A threonine on a strand of ribosome-binding factor A, a protein from Gammaproteobacteria, lies within reach of both CDR1 and CDR2 of the starting nanobody. Around it are helices, neighboring strands and polar loops. Every complex described here is a computer model, and every binding outcome is a prediction rather than a measurement.

The target sequence, which may be a single domain: MNKIEDLLHKEIANIFVTRIDNQDIKNNVTITDIKVSKDIRSAIVYFTTLQNNYKKIELSINALKSTIKFYLSKNVHLKRIPDLKFIHDDTVLKGQRINKLLDSLK

The starting nanobody: QVQLVESGGGLVRPGGSLRLSCAASGSISGMILLGWYRQAPGKQRELVARIGRYGNASYADSVKGRFTISRDNAKNAVYLQMNSLKPEDTAVYYCNARAGPGGGEQYWGQGTQVTVSS

Predicted starting complex, target first:
């Protein structure tokens, strides 16, 4: 599980650097953590931004999640590429909300 | 447990460039976020640039296109390349690192002065 999360984190960060041209996202987003469900069907991708209106950034990233998943499928050798949901959450840096959110999705 | 020391500040004319360096006393490869903050006299400290564990970066609107953050895990260093400097960029610049998944420990440098003046 941690190996898959580290792999996806690295590859998603690379996609943001090399493939994302959207001006609202380019240079506005830093990926901080990724949590993958037990069955690897879904993943929550946590990010931070320097923009005050983080909701706009969150909506823009999630509008690109299928494109990001496509680039992931080209770069990683997994049986399954999880569906992605991008969430702005500075509390991820404090370790308090990730487990609670994943539990609620079960 | 990690000490951060900034260098590379100084006096520069508008339009000039500086490269700030932040040397760490220990490994930065596990740091989840590395960043540069700045504080001008009488103003609040503001985040300027931040770079994640695997290299994707974000920037304040006031510096986009002019500043570039980078990390070199092998040298335990964080850099801020500052181009097209403006008087408004005058501030003390601080390096910051965040360790651990809980966002627990933060480390701050002592700061380096950048002055942009004609």
């Amino acid at each position: 599980m941690n190996k898959i999360e580290d792999l996806l984190h690295k590859e998603i960060a690379n996609i943001f650097v090399t493939r994302i041209d959207n001006q609202d996202i380019k240079n506005n987003v830093t990926i901080t953590d990724i949590k993958v469900s037990k069955d690897i069907r879904s993943a929550i991708v946590y990010f931070t931004t320097l923009q005050n209106n983080y909701k706009k950034i969150e909506l823009s990233i999630n509008a690109l999640k299928s494109t990001i998943k496509f680039y992931l499928s080209k770069n990683v050798h997994l049986k399954r590429i999880p569906d992605l949901k991008f969430i702005h959450d500075d509390t991820v840096l404090k370790g308090q909300r990730i487990n609670k959110l994943l539990d609620s999705l079960k | 447990q990690v000490q951060l020391v900034e260098s590379g500040g100084g006096l520069v004319r508008p339009g000039g460039s500086l490269r700030l360096s932040c040397a760490a006393s220990g490994s930065i490869s596990g740091m989840i976020l590395l960043g540069w903050y700045r504080q001008a006299p009488g103003k609040q400290r503001e985040l300027v640039a931040r770079i994640g564990r695997y290299g994707n970066a974000s920037y304040a609107d006031s510096v986009k296109g002019r500043f570039t953050i980078s990390r070199d895990n092998a040298k335990n260093a964080v850099y801020l390349q500052m181009n097209s400097l403006k008087p408004e960029d005058t501030a003390v610049y601080y390096c910051n690192a965040r360790a651990g998944p809980g966002g627990g420990e933060q480390y701050w440098g002592q700061g380096t002065q950048v002055t942009v003046s004609s």

Residues are numbered sequentially along each chain, not by an antibody scheme. All mutations are in the binder, and each mutant is built from and compared with the running best, initially the starting nanobody.

How would you rate methionine in place of Ala57 with asparagine in place of Ser58? Very harmful, by prediction. In CDR2, Ala57 only grazes the target, while Ser58 lies against the target's Asn28 and Val29 and hydrogen-bonds to its Thr30. The mutant has no reliable modeled pose. Larger side chains may crowd this close approach, but neither mutation can be blamed alone.

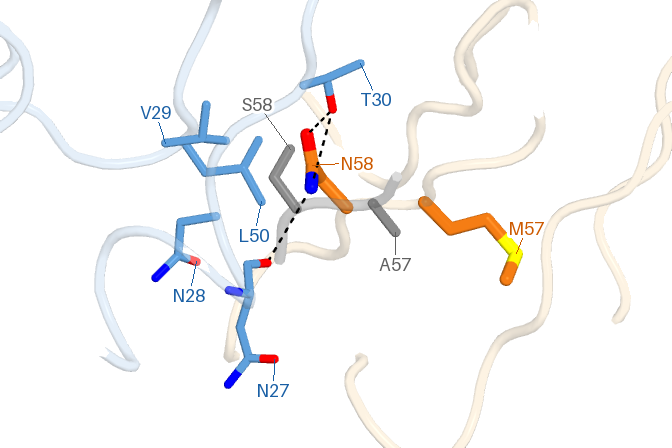
Asparagine in place of Ser58 and methionine in place of Ala57 near target Asn27 to Thr30, with old side chains gray, new ones orange and target residues blue. Throughout, dashed lines are the polar contacts of just the one model drawn; the description keeps to bonds found in a majority of the models.

For tighter binding, is it worth making leucine in place of Ile32, tryptophan in place of Tyr54 and asparagine in place of Ser58? No, predicted binding is far worse. Ile32 in CDR1 has no lasting contact, but Tyr54 in CDR2 rests on the target's helical His9 and Lys10. With both Tyr54 and Ser58 altered, no convincing complex emerges.

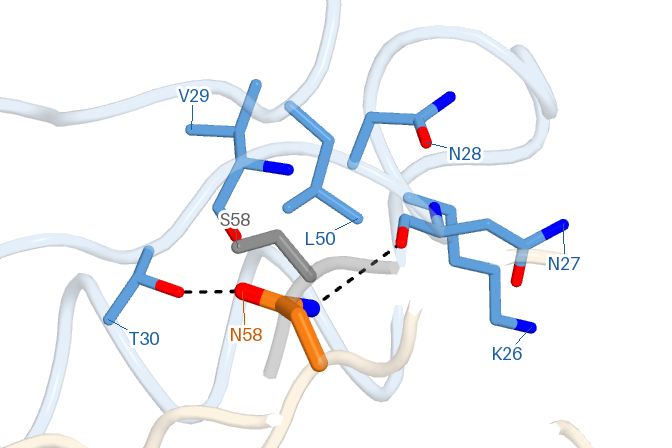
Asparagine in place of Ser58, beside target Asn28, Val29 and Thr30.

With phenylalanine in place of both Arg50 and Tyr59, how well does the nanobody bind? About as well as before, the models suggest. Phe50 in CDR2 gives up arginine's hydrogen bond to the target's Thr48 but lies against its Thr30, Thr48, Thr49 and Leu50. Phe59 loses tyrosine's packing and backbone hydrogen bond with the target's Asn27, and the binder's Leu33 loses its contacts. Gains and losses may cancel, and the running best stays.

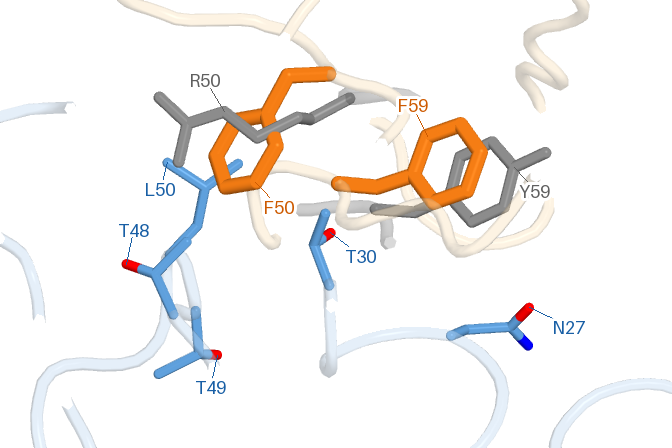
Phenylalanine in place of Arg50 and Tyr59, with target Asn27, Thr30, Thr48 and Leu50.

How does asparagine in place of both Ile51 and Tyr54 rate? Strongly damaging in the prediction, with no dependable pose. Ile51 in CDR2 only brushes the target's Thr30, so it may matter more for supporting its own loop. Asparagine also lacks the broad ring that Tyr54 sets against the target helix.

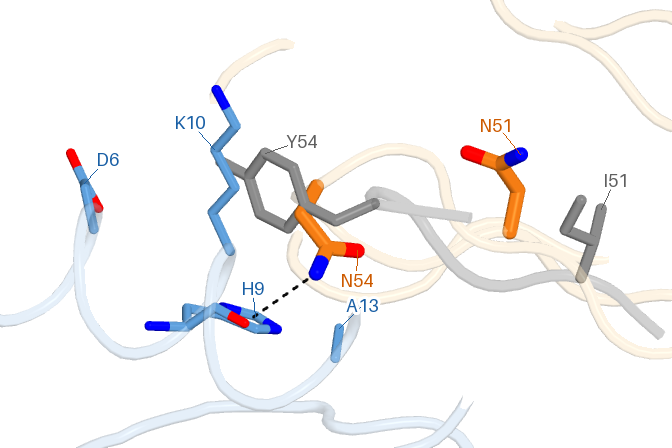
Asparagine in place of Tyr54 and Ile51, with target His9, Lys10 and Ala13.

Is lysine in place of Arg50, with threonine in place of Gly52 and serine in place of Gly103, worth synthesizing? No, it is expected to bind much more weakly. Arg50 hydrogen-bonds to the target's Thr48, while Gly52 in CDR2 skims its Thr30 and Ile31, and Gly103 in CDR3 hardly meets it. No firm pose is found. A branched side chain at 52 may not fit, though that mutation is not isolated.

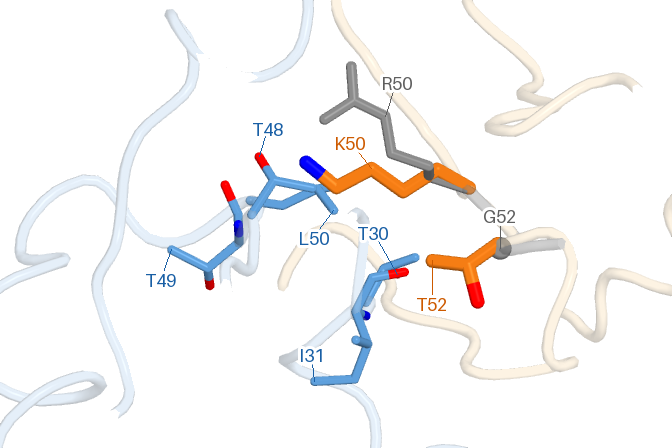
Lysine in place of Arg50 and threonine in place of Gly52, laid onto the earlier pose near target Thr30, Ile31 and Thr48.

What happens to binding with phenylalanine in place of Tyr54 and leucine in place of Ser58? It is predicted to fall sharply, and the mutant finds no settled position. Both mutations remove a hydroxyl. Phenylalanine keeps a ring for the target's His9 and Lys10, but leucine adds bulk and cannot reproduce serine's side-chain hydrogen bond to the target's Thr30.

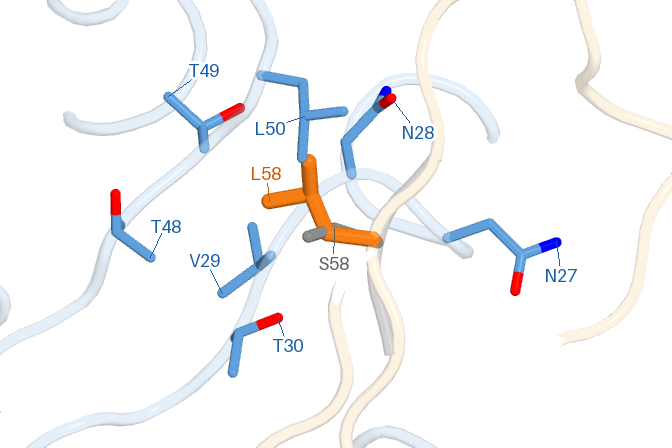
Leucine in place of Ser58, laid onto the earlier pose beside target Asn28, Val29 and Thr30.

How would you judge tryptophan in place of Gly52 with serine in place of Gly102? Very harmful, according to the models, which cannot place it with confidence. Gly102 in CDR3 has no regular partner. Gly52 already sits close to the target's Thr30 and Ile31, so a large indole there plausibly obstructs the strand.

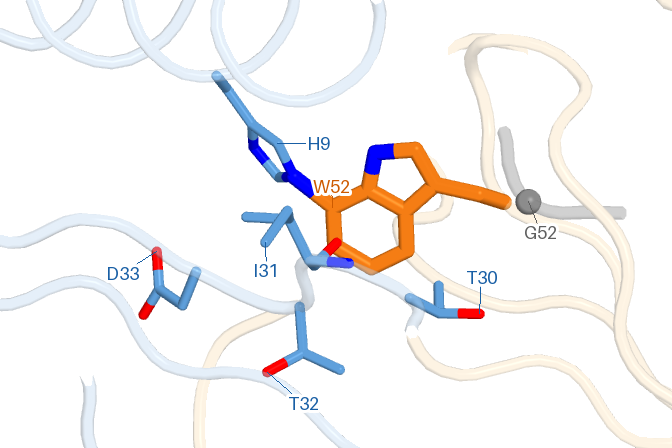
Tryptophan in place of Gly52, near target Thr30, Ile31 and Thr32.

Should you synthesize histidine in place of Ser58, tryptophan in place of Gly102 and phenylalanine in place of Gly103? No, computed binding is far poorer, with no trustworthy pose. One ring replaces the small hydroxyl serving the target's Thr30, and the others replace flexible CDR3 glycines that offer little contact. Crowding or a reshaped loop could be responsible.

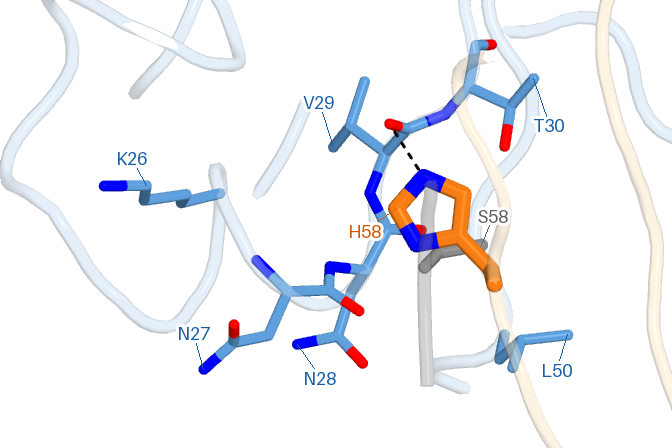
Histidine in place of Ser58, beside target Asn28, Val29 and Thr30.

How well does the nanobody bind with phenylalanine in place of Tyr54, glycine in place of Asn56 and leucine in place of Ser58? Less well, by prediction, and in a shifted pose. Phe54 still rests on the target's His9 and Lys10, and Leu58 reaches its Thr49 and Leu50. Gly56 in CDR2 trades asparagine's hydrogen bonds to the backbone of target Val29 and Ile31 for a backbone bond to target Thr30. The binder's Arg53 gains a salt bridge to target Asp6, but its Tyr59 and Asp61 let go of target Asn27 and Gln51.

The same mutations at 54 and 58 give no reliable pose without Gly56, so a smaller residue at 56 may allow room to adjust.

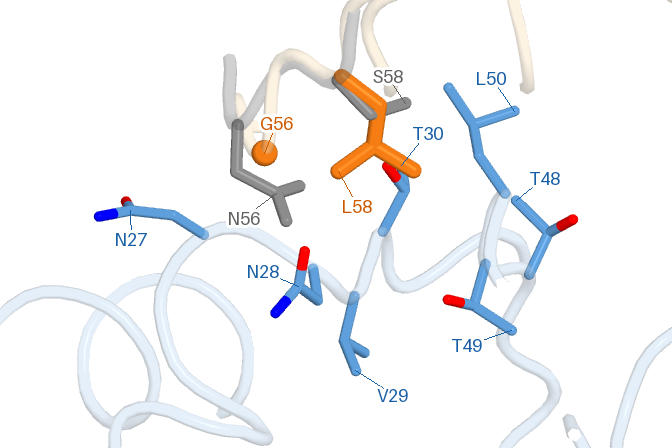
Leucine in place of Ser58 and glycine in place of Asn56 near target Asn28, Val29, Thr30 and Leu50, with the old binder laid onto the new pose.

How does asparagine in place of Ser58 rate alongside methionine in place of Arg98? Severely harmful in the models, which yield no clear complex. Arg98 in CDR3 leans on the target's Leu93, a contact methionine might be expected to manage. Every mutant carrying Asn58 fares badly, which casts suspicion on it without proving the case.

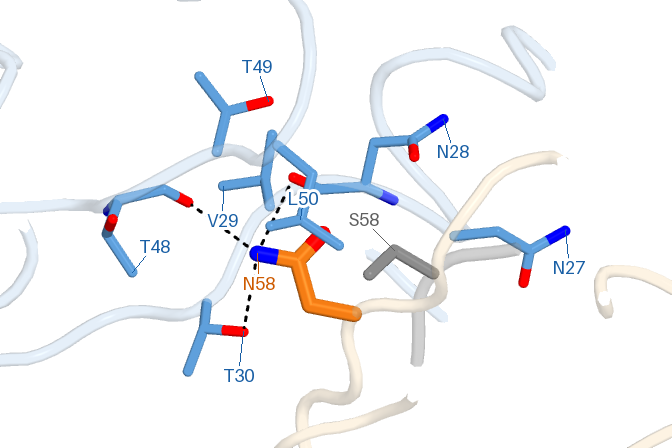
Asparagine in place of Ser58, with target Asn28, Val29, Thr30 and Leu50.

Is serine in place of both Leu33 and Tyr54 worth making? No, predicted binding drops steeply and the pose becomes uncertain. Leu33 in CDR1 covers the target's Thr30 and Thr32, and Tyr54 covers part of its helix. Small polar side chains probably leave too little surface for this packing.

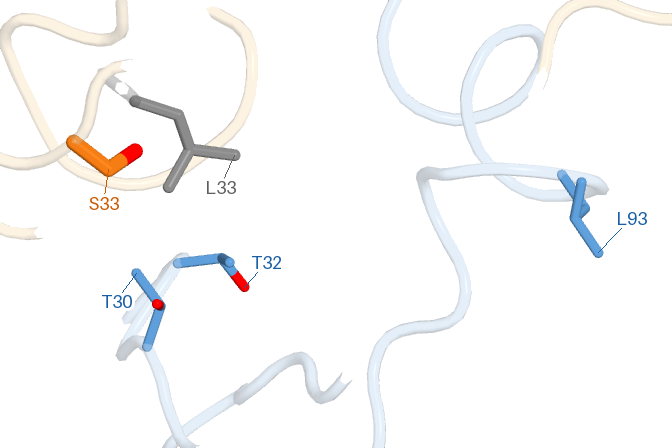
Serine in place of Leu33, near target Thr30, Thr32 and Leu93.

After leucine in place of Tyr54 and glutamine in place of Tyr59, how good is binding? Far weaker, the prediction says, with no secure pose. CDR2 loses the ring on the target's His9 and Lys10 and the ring on its Asn27. Glutamine could in principle keep the backbone hydrogen bond at 59, but neither replacement offers a flat aromatic face.

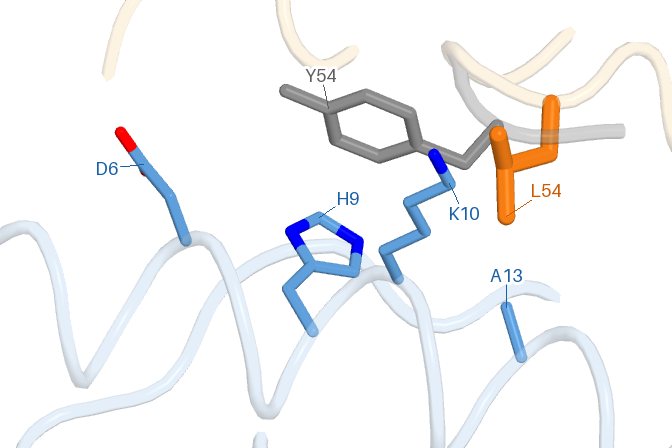
Leucine in place of Tyr54, facing target His9, Lys10 and Ala13.

How would you rate tryptophan in place of Pro101 with tyrosine in place of Gly104? Very harmful, as modeled, and no credible pose results. Neither original CDR3 residue touches the target consistently, so lost contacts do not explain this. Replacing proline and glycine may change the loop's shape.

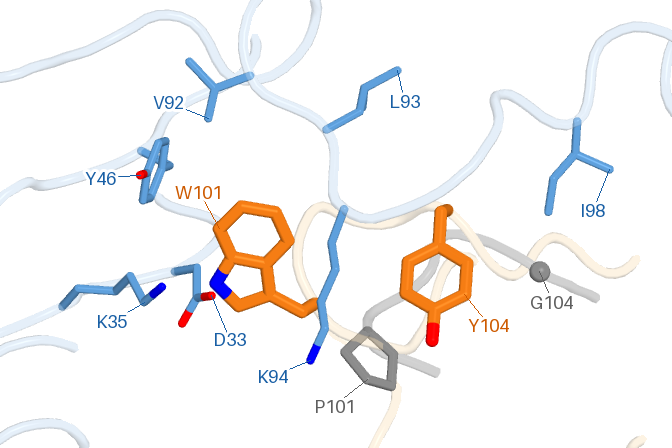
Tryptophan in place of Pro101 and tyrosine in place of Gly104, with target Asp33, Tyr46, Val92 and Leu93.

Is methionine in place of Tyr54, by itself, worth synthesizing? No, it is expected to bind far worse. This mutation alone leaves the models without a dependable complex. A flexible hydrophobic chain apparently cannot stand in for tyrosine's ring against the target's His9 and Lys10.

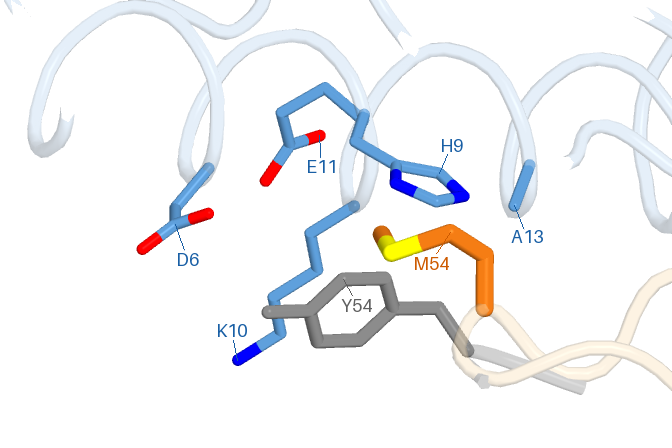
Methionine in place of Tyr54, laid onto the earlier pose beside target His9 and Lys10.

How well does the nanobody bind with tyrosine in place of both Asn56 and Gly102? Much less well, by prediction, with no well-defined pose. Asn56 tucks against the target's Ala13, Thr30 and Ile31, where helix meets strand, while Gly102 has no steady contact. A ring may be too large for the recess at 56, though the pair cannot be separated here.

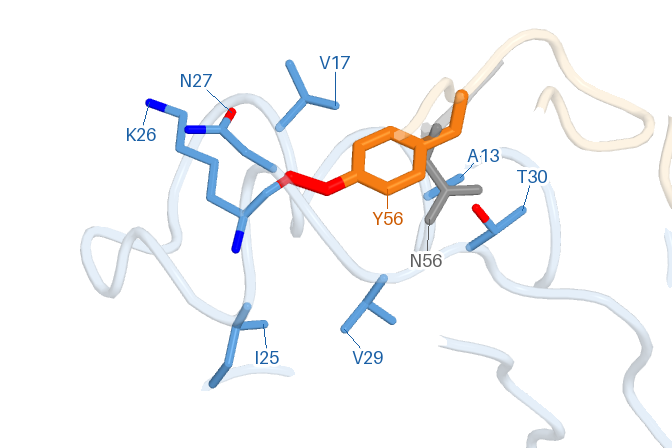
Tyrosine in place of Asn56, near target Ala13, Val17, Val29 and Thr30.

How does serine in place of Asn56 rate? Beneficial, the models indicate, and it becomes the running best. Serine keeps the packing on the target's Ala13 and the hydrogen bond to its Ile31 backbone, while losing the bond to its Val29. The backbones of Ser56 and the binder's Ser58 now both hydrogen-bond to target Thr30, although the binder's Leu33 slips off that residue. The shorter side chain probably lets CDR2 sit more snugly along the strand.

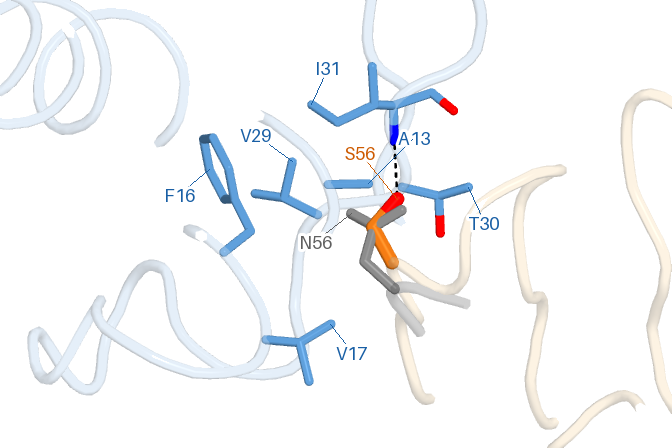
Serine in place of Asn56, with target Ala13, Val29, Thr30 and Ile31.

Is it worth adding tryptophan in place of Ile32 and glutamine in place of Arg50? Yes, binding is predicted to improve, and both join Ser56 in the running best. Where isoleucine only brushes the target, Trp32 lies against its Thr32 and Thr91, plausibly spanning strand and helix with its wide ring. Gln50 gives up hydrogen bonds to target Thr30 and Thr48 and rests on target Leu50. Neither mutation can take the credit alone.

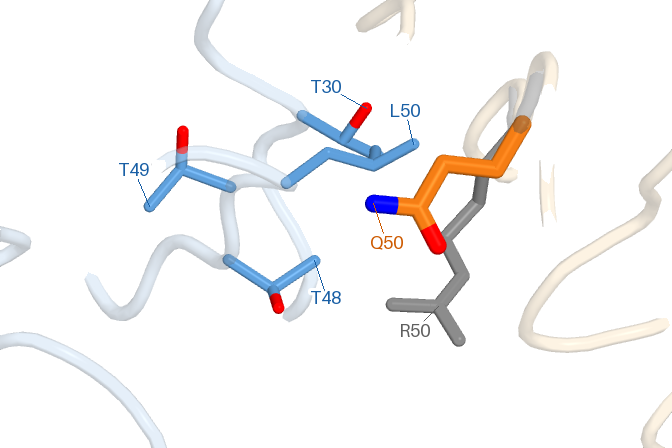
Glutamine in place of Arg50, near target Thr30, Thr48 and Leu50.

With aspartate in place of Tyr54, how well does the running best bind? Far worse in the prediction, losing its reliable pose. A negative charge might seem suited to the target's His9 and Lys10, but tyrosine packs against them. As with methionine, the missing ring is the likely cost.

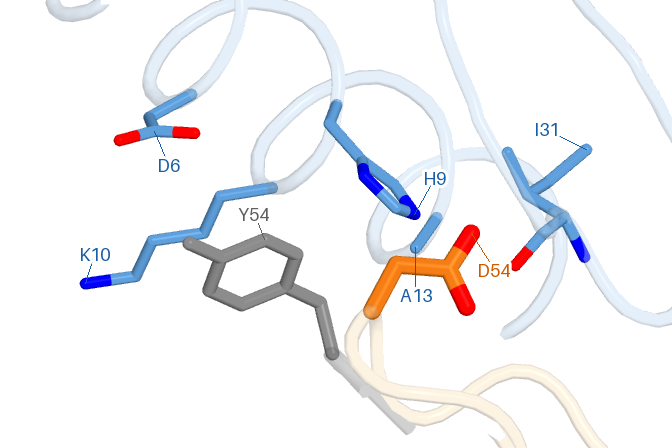
Aspartate in place of Tyr54, laid onto the earlier pose near target Asp6, His9 and Lys10.

How would you rate arginine in place of both Gly100 and Pro101, with tyrosine in place of Gly102? Beneficial, by prediction, and all three are kept. In the running best, Pro101 touches the target's Thr91 and hydrogen-bonds to it through the backbone. Arg101 instead forms salt bridges with the target's Asp33 and Asp89 and lies against its Tyr46. Arg100 finds no lasting partner, and Tyr102 only grazes target Thr91. Charge pairing at 101 is the likeliest explanation, although it is not tested alone.

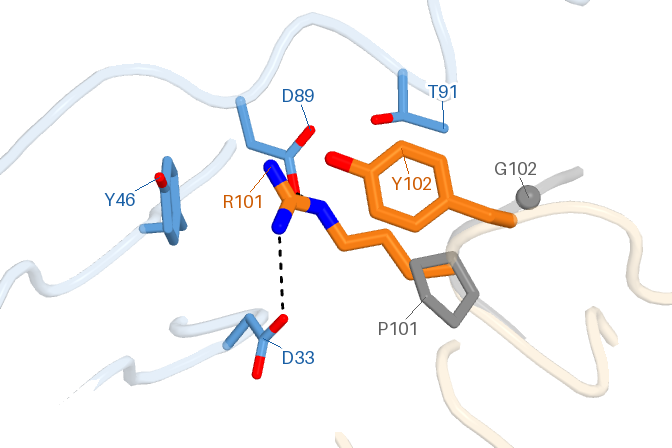
Arginine in place of Pro101 and tyrosine in place of Gly102 near target Asp33, Tyr46, Asp89 and Thr91, with the old binder laid onto the new pose.

This mutant is the best overall, with Trp32, Gln50, Ser56, Arg100, Arg101 and Tyr102. Its modeled interface is confident, and its predicted binding is far better than the starting nanobody's.

Its sequence: QVQLVESGGGLVRPGGSLRLSCAASGSISGMWLLGWYRQAPGKQRELVAQIGRYGSASYADSVKGRFTISRDNAKNAVYLQMNSLKPEDTAVYYCNARARRYGGEQYWGQGTQVTVSS

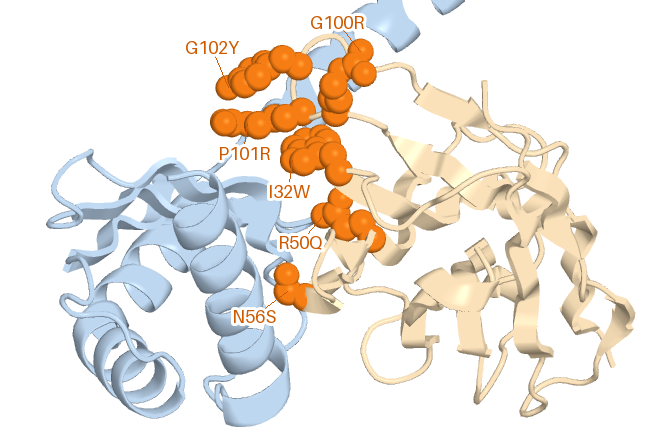
The whole final complex, with the target pale blue, the binder pale orange and side chains that differ from the start as orange spheres.

What does this target want from a binder? The predictions favor a CDR2 that fits closely around the target's Thr30, with small, hydrogen-bonding serines at binder positions 56 and 58. They favor tyrosine at 54 against the target's His9 and Lys10. The binder's Tyr59, Asp61 and Lys64 hold the target's polar loops at Asn27, Gln51 and Asn28, while its Leu47 and Gln50 cover target Leu50. Position 50 appears tolerant of different side chains.

With less certainty, since these mutations arrive in groups, the predictions favor a large aromatic at binder position 32 against the target's Thr32, Thr91 and Val92, and arginine at 101 for the target's acidic Asp33 and Asp89. They argue most directly against giving up the ring at 54. Added bulk at 52, 56 or 58 also looks best avoided, though it appears only alongside other mutations.